# Nanobody loop changes against a UspA domain-containing protein

The target is a UspA domain-containing protein from Marinifilaceae.

Target sequence: MSFKKQHILVLIQDIQSTSIAIKHAFTLAKLFKSGVAIACYPSKKNKANTSVNQYLAENINLQSIPYKIIELKNSKREPNLSIQELDAIFIVTQFPKGSLNHFLKRNAIFKWILEAKIPSILVTEQTNPDCEYKNIIVPIDNKRESKEKMIWASYFGRFNNAIIHLIAPNEKSEGYLRTIKATLLFTKKMFEQFTFEYKIVKTECQSKNINREAIKFSKNYNSDLIVLMSNRNPGWITSYSGPTQLKSILRKEQNPILFINPLKDYYLPCN

Starting nanobody, numbered sequentially along the chain: QVQLVESGGGLVQPGRSLRLSCAASGYLVRIFDMAWYRQAPGKQRELVASIAFFGSTDYADSVKGRFTISRDNGKNTVYLQMNSLKPEDTAVYYCNVGMLNYWGQGTQVTVSS

Predicted starting complex, target first:
């Protein structure tokens, strides 16, 4: 019997500066019974295999989690390679340290994040390397595509017994309120097919501020993951402002962020 | 919106093989659990095989070792390879997105000599 398994994809520029992302990738692979694909740019004289295998032997308890190492050609030109070739579940990446050599790499990573058709889990050097993914924060907004956030969050509930915290706005407009209620009804029907716990946390803010409120909640609640979605409106203004907003959030947030680019043709039933 | 289209059914002799396909539109199969169910005349639908979004599979006891569920995310398609078919495998086979309780129209498989 043979069947194809998906992988957690982790992107490595410098093995030492991505150590937190690697630990998160192996944690996720254990939770979802998957492998790890390690996409690494060649360093100076060494092939990616040598540097990565040495690091893993010294720092990671592999415990029968299969992995493979993929040498990338050029850091500027390969944003879509892993989606088409690896069947990845998540991309895991670490926000690089500031330096002159890393400035362009930080822009390349944002490009990968903004162009990926699968979610990215974003960590920083300040992120807890031993995160258990037990408390998941999901801001609810008035956008149709936001149902994707609940689908991805549900997998943490189903396969890790995580508690899903739905952070709900207090909309005053009747139209926006109907959208929020429809999204919560959809989520309730989906989640209650399973055994994991979820909570609805009501706020006093409107949808436009819900991401900020969710970040504030996560700091006071000791959460493990915040689920965010890009505002992928096709237009020059959206592409200009989106990367800046994500960079600002990454500087402030210590928890992992699950970042989802909405699928344009993705419309779910409201029932 | 969400559409699931099954194909690949037909009339076959016992011991032969068929491959069913489920083509999806309106969503990506890689982000959902997918399943095959079957319904014989006069019986309730029963689970045949399922594949989790991360690739783990599960099978009904009656088909273990004979049937294989798989997924091609590039073609947005789920497959059921049915080997060593028996007359009791005769049924309409349905593709399902369990999390959304969404079903295809079904494809008939008939196993008889």
């Amino acid at each position: 019997m043979s069947f194809k398994k998906q992988h957690i994809l982790v992107l490595i520029q410098d093995i030492q500066s991505t150590s937190i992302a690697i630990k998160h990738a192996f944690t996720l692979a254990k939770l979802f019974k998957s492998g790890v694909a390690i996409a690494c740019y060649p360093s100076k004289k060494n092939k990616a295999n040598t540097s990565v295998n040495q690091y893993l032997a010294e720092n990671i308890n592999l415990q029968s989690i299969p992995y493979k190492i993929i040498e990338l050609k050029n850091s500027k030109r390969e944003p879509n390679l892993s989606i088409q070739e690896l069947d990845a579940i998540f991309i895991v990446t670490q926000f690089p340290k500031g330096s002159l050599n890393h400035f362009l790499k930080r822009n390349a990573i944002f490009k990968w994040i903004l162009e990926a058709k699968i979610p990215s889990i974003l960590v920083t050097e300040q992120t807890n390397p031993d995160c258990e993914y037990k408390n998941i924060i999901v801001p609810i907004d008035n956008k149709r595509e936001s149902k994707e956030k609940m689908i991805w969050a549900s997998y943490f509930g189903r396969f890790n017994n995580a508690i899903i915290h739905l952070i709900a706005p207090n909309e005053k407009s009747e139209g926006y309120l109907r959208t929020i209620k429809a999204t919560l009804l959809f989520t309730k029907k989906m989640f209650e097919q399973f055994t994991f716990e979820y909570k609805i946390v009501k706020t006093e803010c409107q949808s436009k501020n819900i991401n900020r409120e969710a970040i504030k909640f996560s700091k006071n609640y000791n959460s493990d993951l915040i689920v965010l979605m890009s505002n992928r409106n096709p237009g020059w203004i959206t592409s200009y402002s989106g990367p800046t907003q994500l960079k600002s959030i990454l500087r402030k947030e210590q928890n992992p962020i699950l970042f989802i680019n909405p699928l344009k043709d993705y419309y779910l039933p409201c029932n | 919106q969400v559409q699931l289209v099954e194909s690949g059914g037909g009339l076959v002799q016992p011991g032969r093989s068929l491959r069913l396909s489920c083509a999806a539109s309106g969503y990506l199969v890689r982000i959902f659990d997918m399943a095959w169910y079957r319904q014989a005349p006069g019986k309730q639908r029963e689970l045949v095989a399922s594949i989790a979004f991360f690739g783990s599979t599960d099978y009904a006891d009656s088909v273990k070792g004979r049937f294989t569920i798989s997924r091609d995310n590039g073609k947005n398609t789920v497959y059921l390879q049915m080997n060593s078919l028996k007359p009791e495998d005769t049924a309409v086979y349905y593709c399902n997105v369990g999390m959304l309780n969404y079903w295809g129209q079904g494809t008939q498989v008939t196993v008889s000599s």

All structures here are computed, so every effect on binding is a prediction rather than a measurement.

## Positions in CDR1, CDR2 and CDR3

The first mutant, V29A+G55K, changes a CDR1 and a CDR2 residue, neither in steady contact with the target. The modelled interaction gets stronger, making this the current lead. The pose shifts, and Lys55 packs against target Gln6 and forms a salt bridge with target Asp87, while Ala29 makes no lasting contact. The charge pair is a plausible cause, though neither change is tested alone.

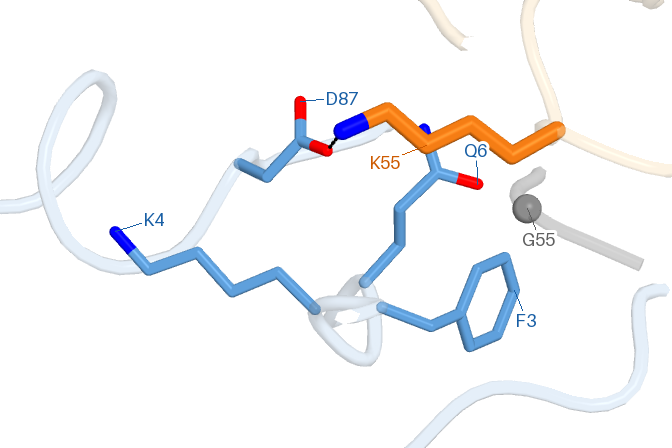
G55K, with the old side chain in gray, the new one in orange, and target Phe3, Lys4, Gln6 and Asp87 in blue. Throughout, dashed lines are the polar contacts of just the one model drawn; the text follows the consensus of the predictions, so the two can differ.

G98F replaces a CDR3 glycine that only grazes target Gln193. This is predicted to improve binding and is carried forward. Phe98 lies against target Gln193 and Phe194, and binder Met99 gains contacts with target Lys189 and Met190. The ring probably covers nonpolar surface that glycine cannot reach.

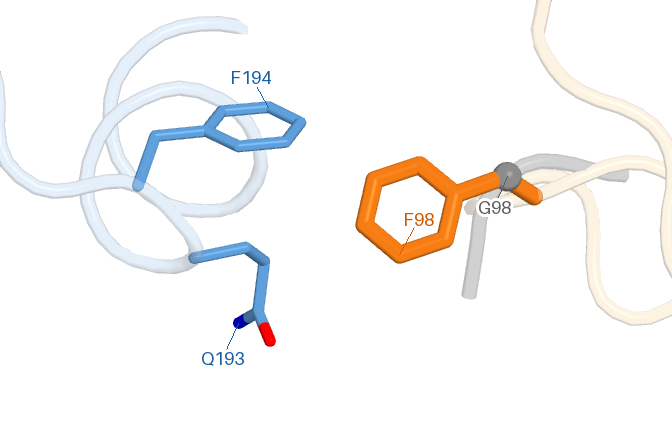
G98F beside target Gln193 and Phe194.

In CDR1, F32L swaps the binder's Phe32, which rests on target Ile151 and Met190. The mutant is a better predicted binder and becomes the current lead. Leu32 keeps only Ile151, but hydrogen bonds appear from binder Tyr27 to target Glu148 and from binder Arg30 to the backbone of target Lys117. A smaller nonpolar side chain may let the loop settle better.

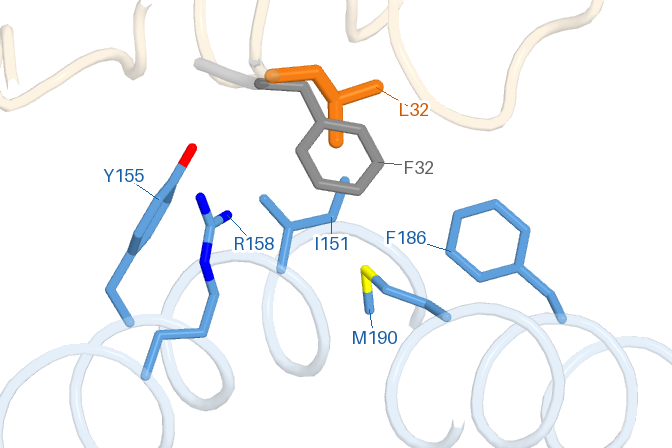
F32L with target Ile151, Tyr155, Arg158, Phe186 and Met190.

## Tyr27 and the CDR2 loop

Y27L+A52Q removes a tyrosine that hydrogen-bonds to target Glu148 and packs on Glu148, Leu263 and Tyr266, plus an alanine brushing target Tyr155, Arg158 and Phe159. The modelled interaction gets much weaker, so both changes are dropped. Leu27 finds no steady partner, and Gln52 only skims the surface. Losing the ring and hydroxyl probably matters, although Gln52 could share the blame.

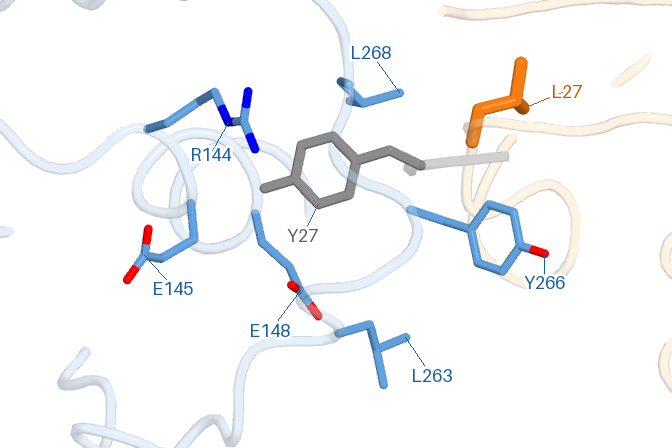
Y27L near target Glu148, Leu263 and Tyr266.

F54R changes the CDR2 ring nestled among target Phe32, Ile89, Phe90, Trp152, Tyr155 and Phe159. The result is expected to be a far weaker binder and is discarded. No reliable pose emerges, so its contacts are unknown. Burying a charge in such a hydrophobic pocket is likely to be costly.

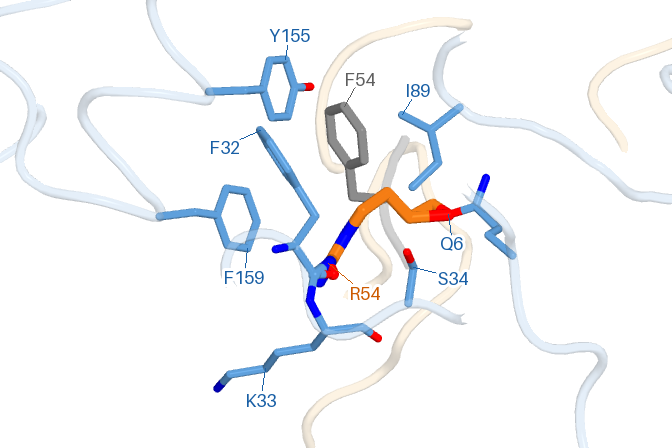
F54R with target Phe32, Ile89, Tyr155 and Phe159.

Y59F takes the hydroxyl off a CDR2 tyrosine with no steady target contact. Predicted binding is essentially unchanged, and the current lead stays. Phe59 makes no lasting contact either, so the hydroxyl seems unimportant here.

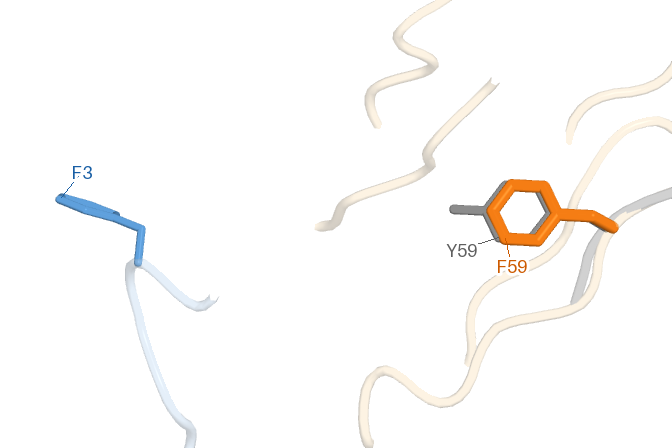
Y59F and target Phe3.

F54W+T57A enlarges the ring in that same pocket and trims a threonine that has no regular partner. Together they are predicted to impair binding severely and are not kept. The pose shifts, and Trp54 retains target Ile89, Tyr155 and Phe159 but loses Phe32, Phe90 and Trp152. Ala57 stays unengaged. Tryptophan may be too bulky to seat properly, though its effect is not isolated.

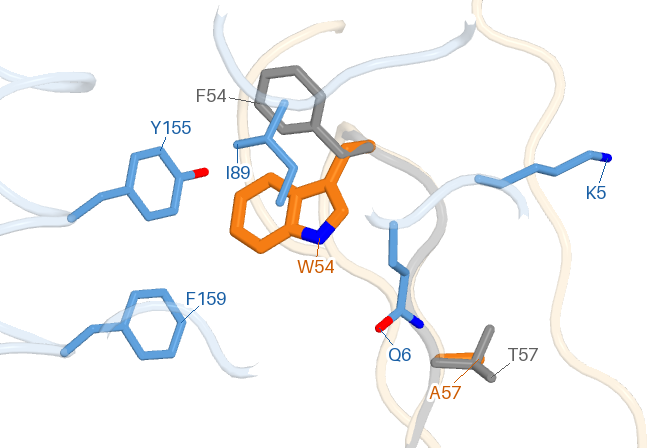
F54W+T57A with target Gln6, Ile89, Tyr155 and Phe159, the old binder laid onto the new pose.

## CDR1 and the flanking contacts of CDR2 and CDR3

L28V+F98H alters Leu28, which sits on target Ile151, and Phe98, which covers target Met190, Gln193 and Phe194. This is a much poorer predicted binder and is set aside. Val28 hardly reaches Ile151, and His98 merely brushes Gln193. Both sites lose packing, plausibly because valine is shorter and histidine more polar.

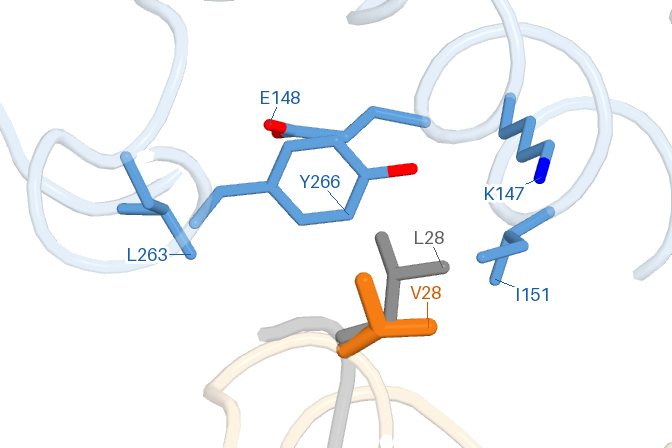
L28V near target Glu148, Ile151 and Leu263.

L28Q+S56K replaces the same leucine and a CDR2 serine touching target Phe159. The modelled interaction weakens sharply, leaving the current lead in place. In a shifted pose, Gln28 has no steady contact, while Lys56 still touches Phe159 but lies close to target Lys33. Lost hydrophobic packing and repulsion between the lysines could both contribute.

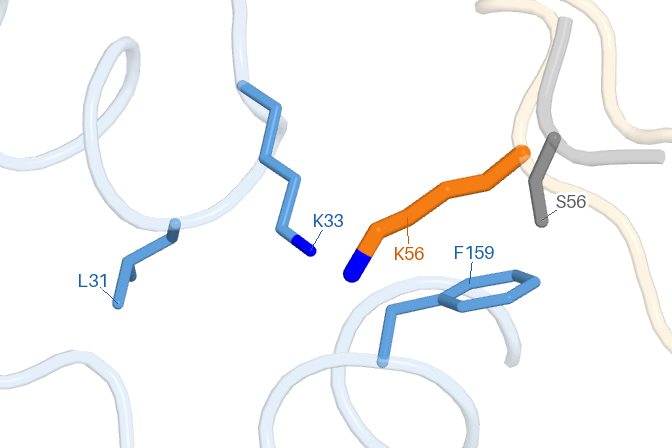
S56K with target Leu31, Lys33 and Phe159.

F98G restores the original glycine in place of the ring on target Met190, Gln193 and Phe194. Expect a much weaker binder, so Phe98 stays. Gly98 holds none of those contacts, and binder Met99 loses target Lys189. This single reversal supports the idea that the ring anchors CDR3.

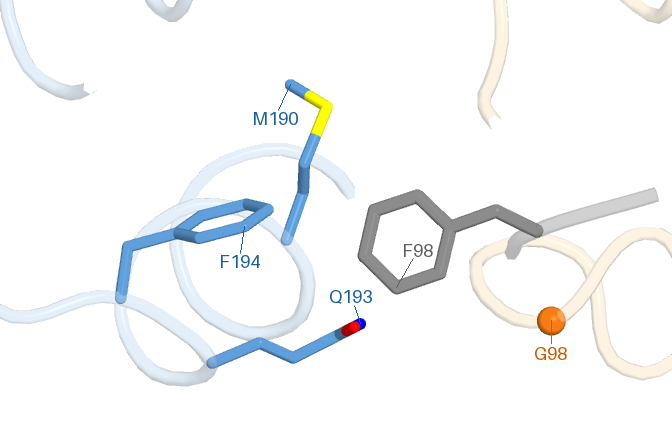
F98G beside target Met190, Gln193 and Phe194.

Y27T+Y59D changes both the tyrosine bonded to target Glu148 and the noncontacting one in CDR2. The pair is predicted to impair binding greatly and is rejected. Thr27 touches target Leu263 and Asp265 but misses Glu148 and Tyr266, and Asp59 has no steady partner. Threonine is probably too short to replace tyrosine, though the added charge may also matter.

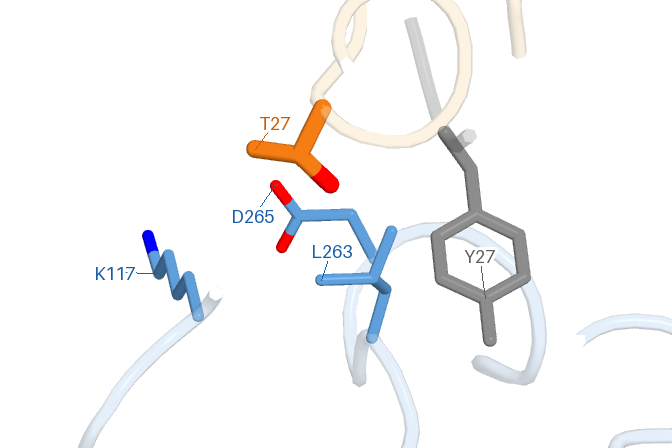
Y27T with target Lys117, Leu263 and Asp265, the old binder laid onto the new pose.

## Along CDR1 and over to the CDR2 pocket

L32H puts histidine where leucine meets target Ile151. The modelled interaction gets far weaker, and leucine is retained. His32 contacts target Met190 and Phe194 instead, and the hydrogen bonds from binder Tyr27 and Arg30 disappear. Since phenylalanine also trails leucine, the site seems to prefer a nonpolar side chain without a ring.

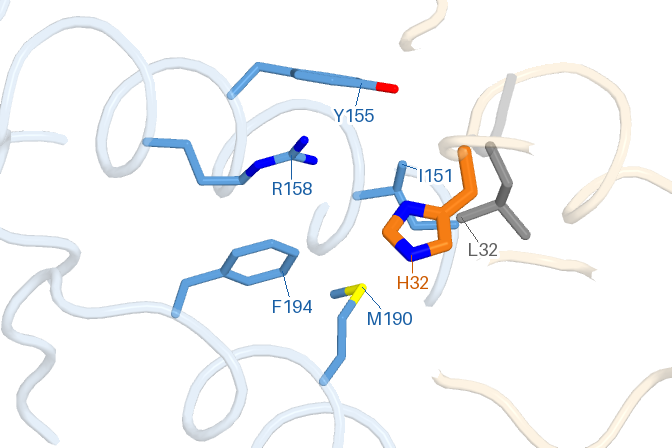
L32H with target Ile151, Met190 and Phe194.

R30T replaces the arginine that hydrogen-bonds to the backbone of target Lys117. It is a poorer predicted binder and is dropped. Thr30 only grazes target Leu263 and Tyr267, and presumably lacks the reach to make that bond.

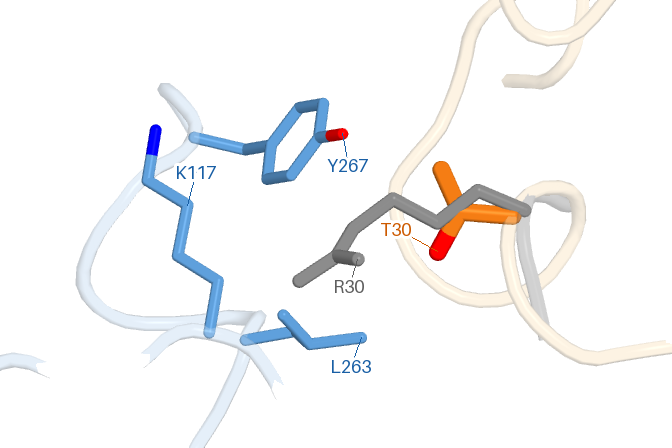
R30T near target Lys117, Leu263 and Tyr267.

L28I exchanges the leucine on target Ile151 for its isomer. This mutant is expected to be a much weaker binder, so Leu28 remains. Ile28 still packs on Ile151, yet binder Tyr27 and Arg30 lose their hydrogen bonds. Branching next to the backbone, which valine shares, may disturb the loop's shape.

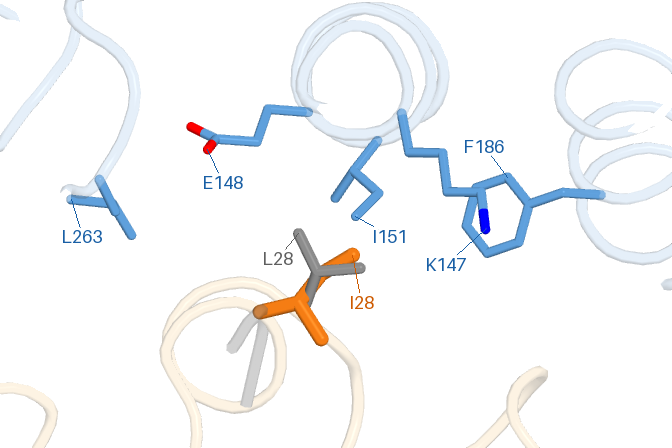
L28I with target Glu148, Ile151, Phe186 and Leu263.

I31L+D33E changes two more CDR1 residues. Ile31 packs on target Ile151 and Trp152, with its backbone hydrogen-bonded to target Tyr155, and Asp33 forms a salt bridge with target Arg158. The modelled interaction gets much weaker, and neither change is kept. All those contacts survive, and Leu31 even adds target Glu148 and Leu263, so the contacts do not explain the loss.

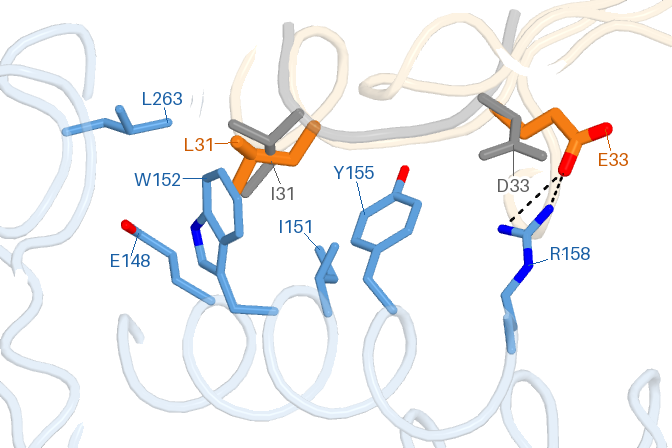
I31L+D33E with target Ile151, Trp152, Tyr155 and Arg158.

Y27W+F54A enlarges the aromatic residue at target Glu148, Leu263 and Tyr266 and removes the ring from the hydrophobic pocket. The outcome is a far poorer predicted binder, which is discarded. Trp27 keeps only Leu263, and Ala54 only target Tyr155 and Phe159. A lost hydrogen bond and an underfilled pocket could each be responsible.

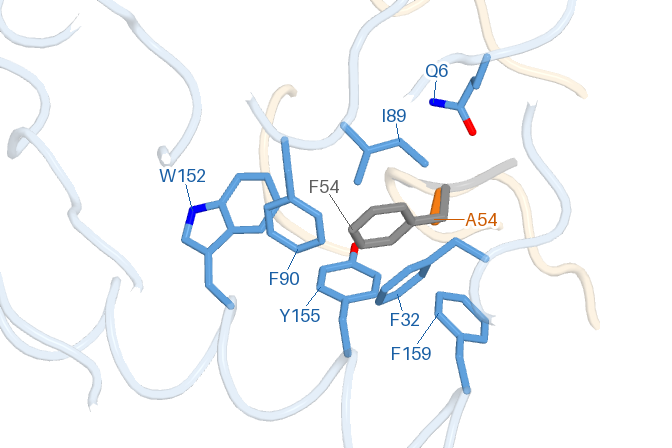
F54A with target Phe32, Ile89, Phe90, Trp152, Tyr155 and Phe159.

## What the target wants from a binder

The best design overall is V29A+F32L+G55K+G98F. It is expected to be a much stronger binder than the starting nanobody, and its interface is modelled with confidence.

Final sequence: QVQLVESGGGLVQPGRSLRLSCAASGYLARILDMAWYRQAPGKQRELVASIAFFKSTDYADSVKGRFTISRDNGKNTVYLQMNSLKPEDTAVYYCNVFMLNYWGQGTQVTVSS

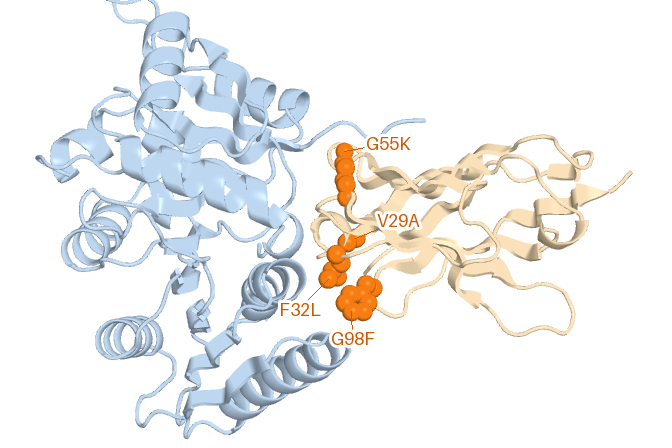
The final complex, with the target in pale blue, the binder in pale orange and the side chains that differ from the start as orange spheres.

The predictions favor two phenylalanine anchors on the binder. Phe54 fills the pocket lined by target Phe32, Ile89, Phe90, Trp152, Tyr155 and Phe159, while Phe98 covers target Met190, Gln193 and Phe194, with binder Met99 packing alongside. In CDR1, they favor leucines at 28 and 32 and isoleucine at 31, all against target Ile151.

Around this nonpolar core, the favored design pairs binder Tyr27 with target Glu148, Arg30 with the target's Lys117 backbone, Asp33 with target Arg158, and Lys55 with target Asp87. Binder position 59 accepts tyrosine or phenylalanine.

The models argue against arginine at 54, glycine at 98, a ring at 32, isoleucine at 28 and threonine at 30. With less certainty, because the changes come in pairs, they also disfavor resizing Phe54, replacing Tyr27 and placing a lysine near target Lys33. Even conservative swaps in CDR1 deserve caution, since keeping a residue's contacts does not guarantee keeping its predicted binding.